Side-chain replacements in a nanobody against an Aha1-like domain

A tryptophan in a loop marked the site on the target, an Activator of Hsp90 ATPase homologue 1/2-like C-terminal domain-containing protein from Bacteroidota. The site also took in neighbouring loops and a helix bearing both hydrophobic and acidic side chains.

Target sequence: MKPGNLVATVLVGSPLDIVWKNWITPEDIKKWNIPFDNWCCPVVENEVKEGGRFFFRMETKDGREGFDHKGKYDEVIPLQYIKYTQDDGRKSVIEFQQIDRNTIVRESFEPEKLVPDEVQQEFCQSVLQRFKTYVEEKDEIAEQIKSG

Starting binder, a 125-residue nanobody: QVQLVESGGGSVQAGGSLRLSCAASGSFFPNSYVGWFRQAPGKEREGVAALNTDRGKAYYANSVKGRFTVSLDNAKNTVYLQMNSLKPEDTALYYCAASRNYPPVNFFKGGATYWGQGTQVTVSA

The predicted pose of the binder on its target:
Amino acid sequence: MKPGNLVATVLVGSPLDIVWKNWITPEDIKKWNIPFDNWCCPVVENEVKEGGRFFFRMETKDGREGFDHKGKYDEVIPLQYIKYTQDDGRKSVIEFQQIDRNTIVRESFEPEKLVPDEVQQEFCQSVLQRFKTYVEEKDEIAEQIKSG
Amino acid sequence: QVQLVESGGGSVQAGGSLRLSCAASGSFFPNSYVGWFRQAPGKEREGVAALNTDRGKAYYANSVKGRFTVSLDNAKNTVYLQMNSLKPEDTALYYCAASRNYPPVNFFKGGATYWGQGTQVTVSA
Repeated sequence: MKPGNLVATVLVGSPLDIVWKNWITPEDIKKWNIPFDNWCCPVVENEVKEGGRFFFRMETKDGREGFDHKGKYDEVIPLQYIKYTQDDGRKSVIEFQQIDRNTIVRESFEPEKLVPDEVQQEFCQSVLQRFKTYVEEKDEIAEQIKSG
Repeated sequence: QVQLVESGGGSVQAGGSLRLSCAASGSFFPNSYVGWFRQAPGKEREGVAALNTDRGKAYYANSVKGRFTVSLDNAKNTVYLQMNSLKPEDTALYYCAASRNYPPVNFFKGGATYWGQGTQVTVSA
């Protein structure tokens, strides 16, 4: 039984195929996976397949502080969900569901014990919000170029 | 460079209260985290409470939620920890810590830039 999973959800104003591509592509991850304005995500390795590994480095722009997010993908069903296990053993599921021309992204994850639940949930939610903003702004620019 | 000096530790009976203070030598970094850690003998240091220096939202370890309150006086460059309903399990060396633009997730995992030397809190049964 796993009653203690935390959940974050966002509605992205873009189609599923666009949302999926931006979620998995390292060059996009480097741009949206940023905790704060003075931070960056300079290293992304992302083998999005069953048994593949991921490694994301987030750090301050001066490089003095940072942390890693790393683990293995347990199951990957393109355009539907990703299941992964972090190196500390905590499991997560990311689900994608298209509704009309929009996409719901939901992440359900096992919390770590050293961090209060609220802090972890809010952090995950803020990263999802940055992802939403990134994809929507990128998609709007692409539409403007095509129509002009 | 910020130096942190804790005070207000001491001995108290279970159910009692203490208020810790942490005076900083200069201003805390904006949009950063300050707060408290503790370490009991033979145990790992754990995050107790923290708050954002601009927004004032506070976060607490599950073990102290509802009993402890962290607060910040920016004018005095001082962060406080009000500890109520103390238990013997709260006995530890309490450290003040401050970060430099660091996410609260990482603060609670010990990702602080500046540390005080600690003040002892002892709670008798």

All structures and binding outcomes here were computed predictions, and none was measured. Residues were numbered sequentially along each chain, not by an antibody scheme. Each trial made replacements in the best binder so far, called the reference, and was compared with it.

Trial 1 made F108W and K109G in the binder's CDR3 loop. F108 had rested on target V115, P116 and V119, while K109 had touched V115 and formed a salt bridge with E112. Predicted affinity was lower, and the variant could not be placed reliably on the target. Removing the charge was a plausible cause, but the two replacements were not separated.

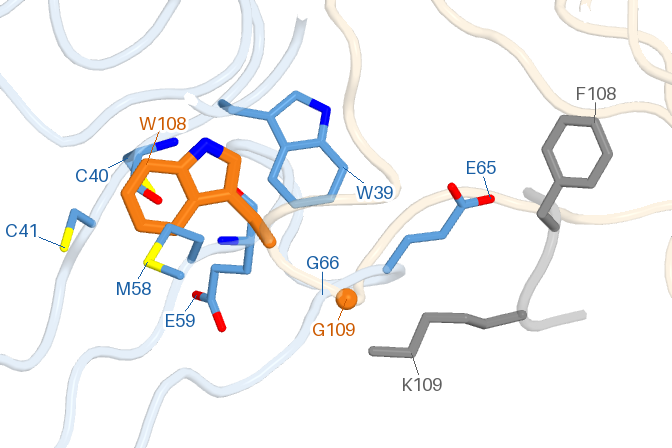
F108W and K109G are laid onto the reference pose, with old side chains gray, new ones orange, and target residues including W39, M58 and E65 blue. Here and below, any dashes link polar atoms that lie close in one sampled model; a bond that most other predictions lack is treated as absent in the text.

Trial 2 combined Y59K in CDR2 with P103V in CDR3. Y59 had lain against target E118, V119 and E122, hydrogen bonding to E122, and P103 against F36 and W39. The result was a large predicted loss, with no dependable model of the complex. Either the tyrosine's contacts or the proline's rigid ring may have been missed.

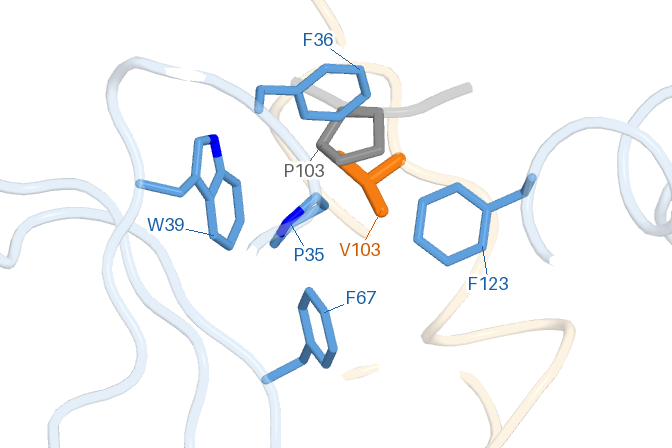
P103V is shown with target P35, F36, W39, F67 and F123.

Trial 3 made K109R alone, replacing the lysine that touched target V115 and paired with E112. The variant was predicted to bind far more tightly and became the reference. Arginine kept the salt bridge, although it approached the like-charged target R90. Its broad guanidinium group may have engaged E112 better, but the contacts did not explain the size of the gain.

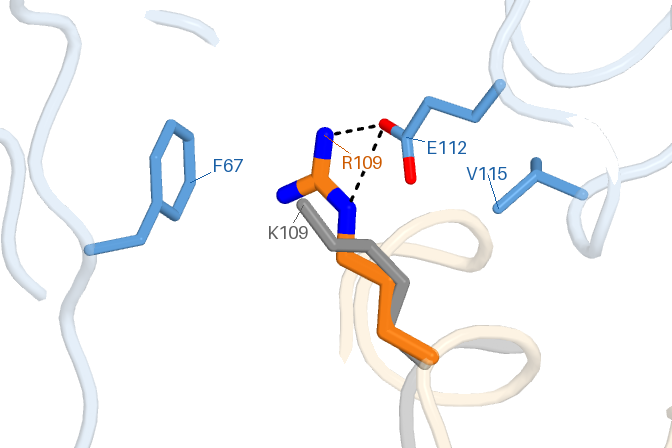
K109R is shown with target F67, E112 and V115.

Trial 4 made R100D, Y102E and F108W in CDR3. R100 had sat near the positive target R64, Y102 had grazed F36 and W39, and F108 had covered V115, P116 and V119. Predicted affinity was higher, and all three were carried forward. D100 made no lasting contact, E102 lay against target W39 and E65 despite sharing the latter's charge, and W108 covered the same patch as before. Binder P103 gained target F123, while P104 left V119. Relief of repulsion or a larger ring could have contributed.

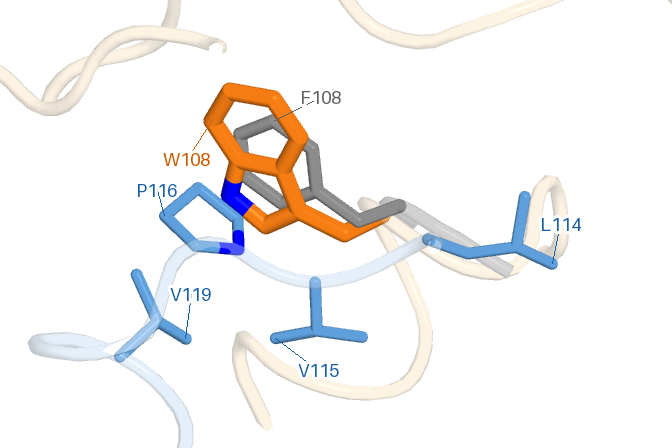
F108W is shown with target L114, V115, P116 and V119.

Trial 5 paired P30D in CDR1 with N101S in CDR3. P30 had made no stable contact, whereas N101 had formed a backbone hydrogen bond with target W39. The pair was expected to hurt. D30 stayed clear of the target, S101 only brushed N38, W39, T60 and E65, and binder E102 lost its packing on W39. A looser hold on that tryptophan was the likely reason.

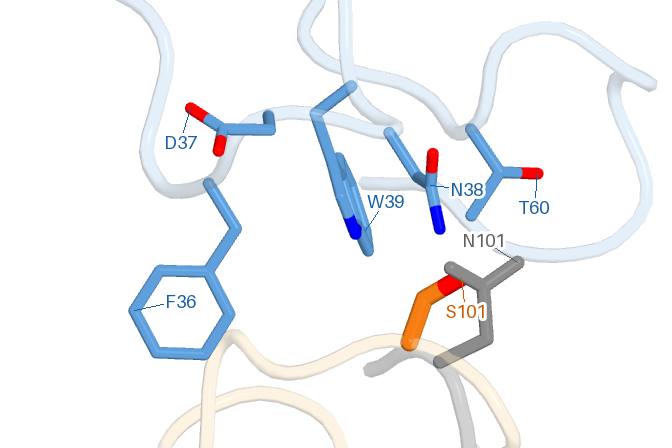
N101S is shown with target F36, D37, N38, W39 and T60.

Trial 6 joined Y59A to N101S, changing the tyrosine on the target helix and the asparagine bonded to W39. The variant was predicted to bind more weakly. A59 touched only target P116, S101 made glancing contacts, binder K57 lost its salt bridge to E118, and E102 left W39. New links from binder K65 to target E118 and binder T113 to target E65 apparently did not compensate.

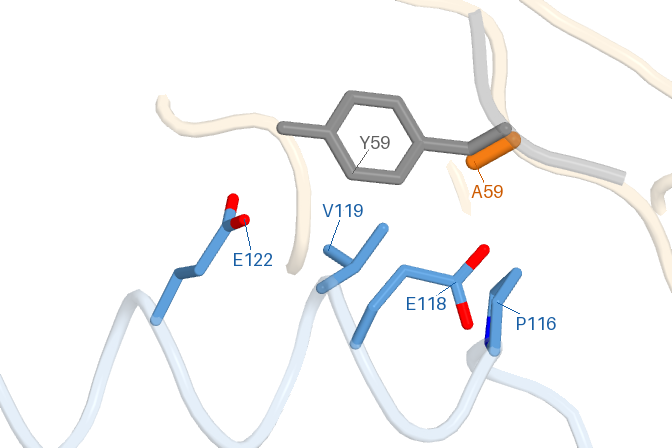
Y59A is shown with target P116, E118, V119 and E122.

Trial 7 isolated N101S, at the residue bonded to target W39. This was a predicted loss. Serine bonded to target E65 instead, and although binder D100 gained a salt bridge to R64, E102 came off W39 and P103 off F123. Asparagine probably supported a loop shape that positioned its neighbours, which is one way a side chain can matter to a backbone bond.

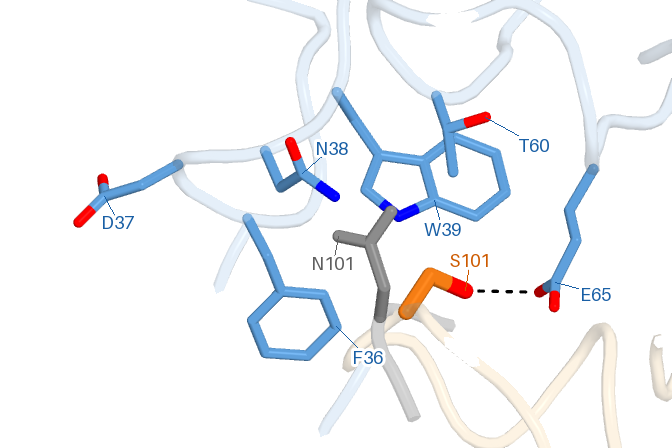
N101S is shown with target N38, W39, T60 and E65, among others.

Trial 8 made N101M, P103L and W108M. N101 had bonded to target W39, P103 had nestled among P35, F36, W39 and F123, and W108 had covered V115, P116 and V119. Predicted affinity was lower. The binder shifted, with M101 lying against target E65, L103 adding E65 and F67, and M108 no longer reaching V119. Binder V105 also left F123. Leucine's extra contacts may have come at the expense of the overall fit, though no single replacement could be blamed.

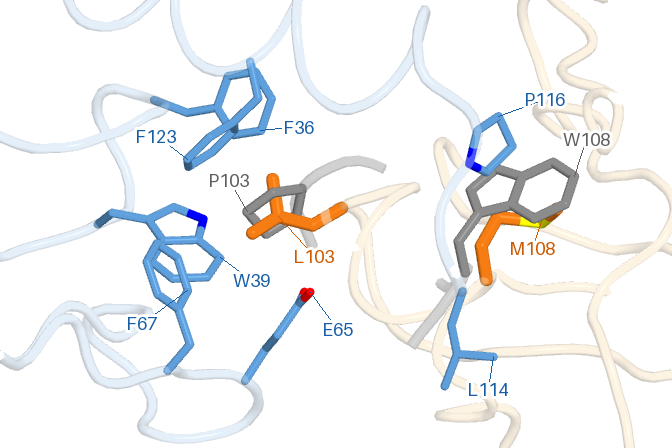
P103L and W108M are shown with target residues including F36, W39, F67, P116 and F123.

Trial 9 made K57R and Y59D in CDR2 and N106H in CDR3. K57 had paired with target E118 and E122, Y59 had lain along the same helix, and N106 had touched F67. Predicted affinity was essentially unchanged, so the reference stayed. R57 kept only the E122 bridge and D59 touched only V119, while H106 retained F67 and added W39 and a hydrogen bond to E65. Gains and losses may have cancelled.

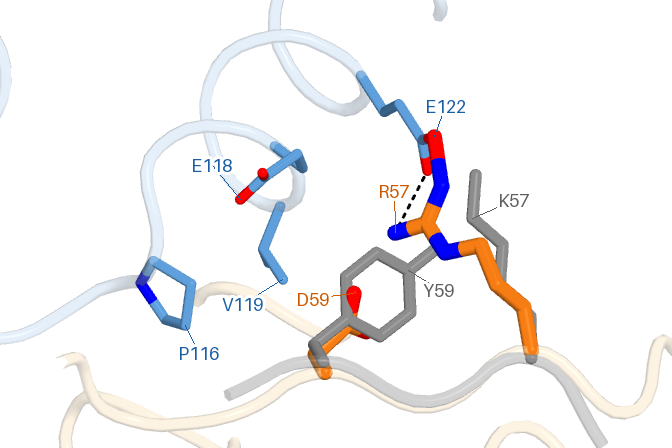
Y59D and K57R are shown with target P116, E118, V119 and E122.

Trial 10 made V105A in CDR3, where valine had sat against target V119 and F123. This was expected to hurt greatly. Alanine touched only V115, and the loop's contacts rearranged, with binder E102, P103 and N106 losing target W39, F123 and F67, respectively. The branched valine seemed to fill a hydrophobic space and steady the loop around it.

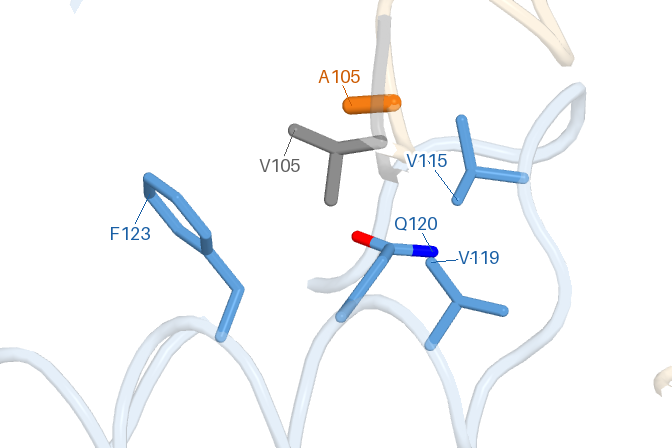
V105A is shown with target V115, V119, Q120 and F123.

Trial 11 made R109P, at the arginine paired with target E112. The predicted loss was large, and no reliable binding arrangement emerged. Proline cannot form that salt bridge and also restricts the backbone, so either effect could have been responsible.

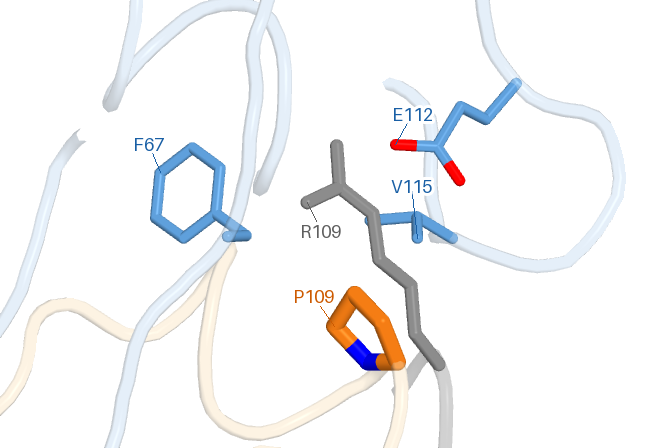
R109P is shown with target F67, E112 and V115.

Trial 12 made N101D, exchanging the asparagine bonded to target W39 for an acid of similar shape. Predicted affinity was far lower. The backbone bond moved to target N38, D101 approached the negative D62, and binder E102 left W39. Both D100 and D101 formed salt bridges with target R64, which may have drawn the loop out of position.

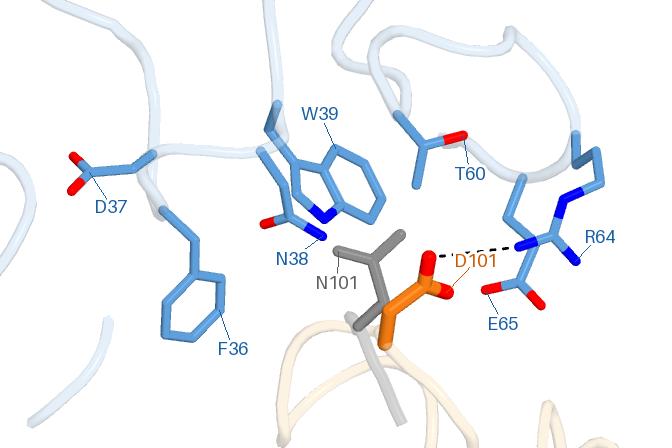
N101D is shown with target residues including N38, W39, R64 and E65.

Trial 13 combined P30D with G111K in CDR3, at positions that had made no persistent contact with the target. The variant was predicted to bind more tightly and became the reference. D30 remained out of contact, K111 skimmed target F67, and binder P104 settled against F36. These small changes did not clearly explain the gain, though an indirect effect on loop shape was possible.

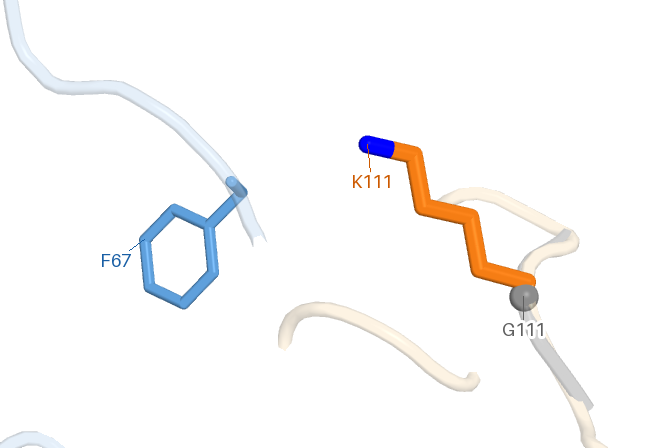
G111K is shown with target F67.

Trial 14 made Y59T, P104T and V105L. Y59 had lain on the target helix and bonded to E122, P104 had touched F36, and V105 had fitted against V119, Q120 and F123. The variant was predicted to bind far more weakly. T59 lost E122, T104 moved to V119, L105 met V115 and F123, and binder K57 lost its bridge to E118. Leucine may have fitted valine's space poorly, but the other replacements could also have been responsible.

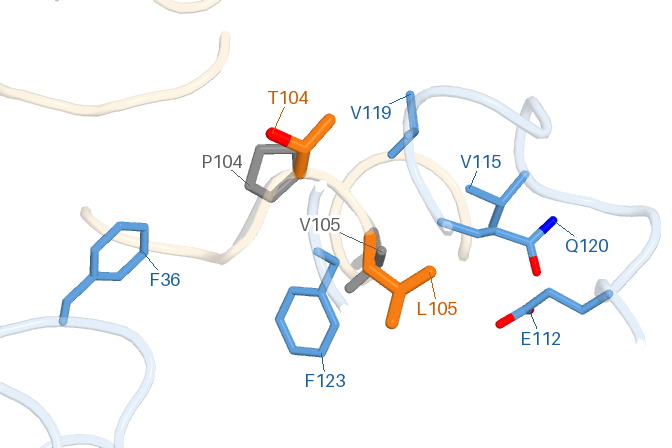
V105L and P104T are shown with target residues including F36, V115, V119 and F123.

Trial 15 made W108F, restoring the original residue over target V115, P116 and V119. The outcome was a large predicted loss. Phenylalanine touched the same residues, while binder P104 moved from target F36 to V119. The larger indole probably covered the patch more fully. This suggested that K109G had caused the loss in trial 1, although the surrounding sequence differed.

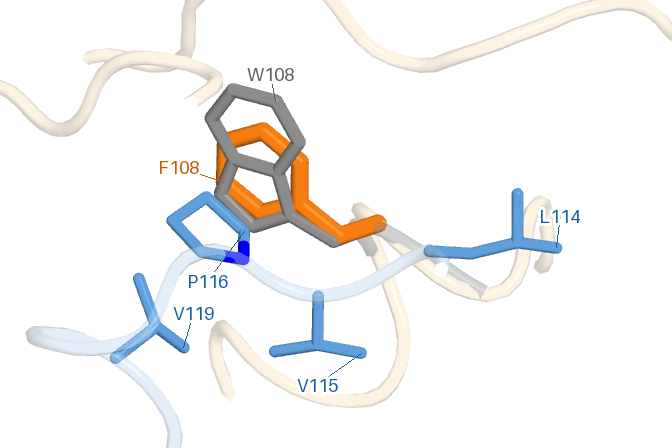
W108F is shown with target L114, V115, P116 and V119.

The best design came from trial 13 and carried P30D, R100D, Y102E, F108W, K109R and G111K. Its interface was modelled with confidence, and its predicted affinity was far higher than that of the starting binder.

Final sequence: QVQLVESGGGSVQAGGSLRLSCAASGSFFDNSYVGWFRQAPGKEREGVAALNTDRGKAYYANSVKGRFTVSLDNAKNTVYLQMNSLKPEDTALYYCAASDNEPPVNFWRGKATYWGQGTQVTVSA

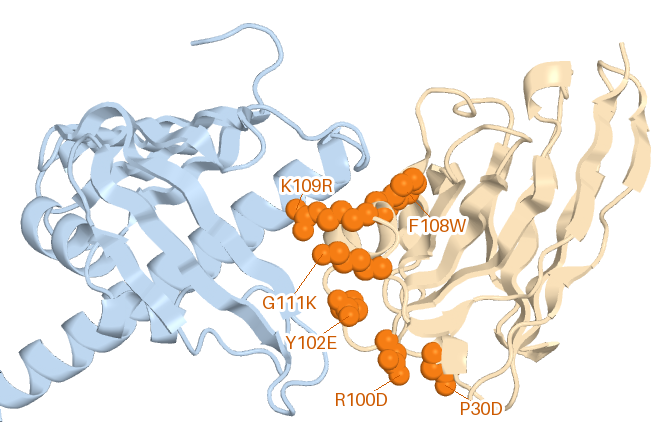
The final complex is shown with the target pale blue, the binder pale orange, and side chains that differ from the start as orange spheres.

The predictions favored an interface carried mainly by CDR3. Single replacements supported asparagine at binder position 101 for the backbone bond to target W39, valine at 105 against V119 and F123, tryptophan at 108 over V115, P116 and V119, and arginine at 109 opposite E112. The prolines at 103 and 104 beside target F36, and binder K57 and Y59 on the acidic helix, had less certain support because they were changed only in combinations, and one combination replacing both K57 and Y59 was tolerated. The predictions argued against shrinking the side chains at 105 or 108, putting proline or probably glycine at 109, and giving up the hold on target W39 for new polar contacts nearby.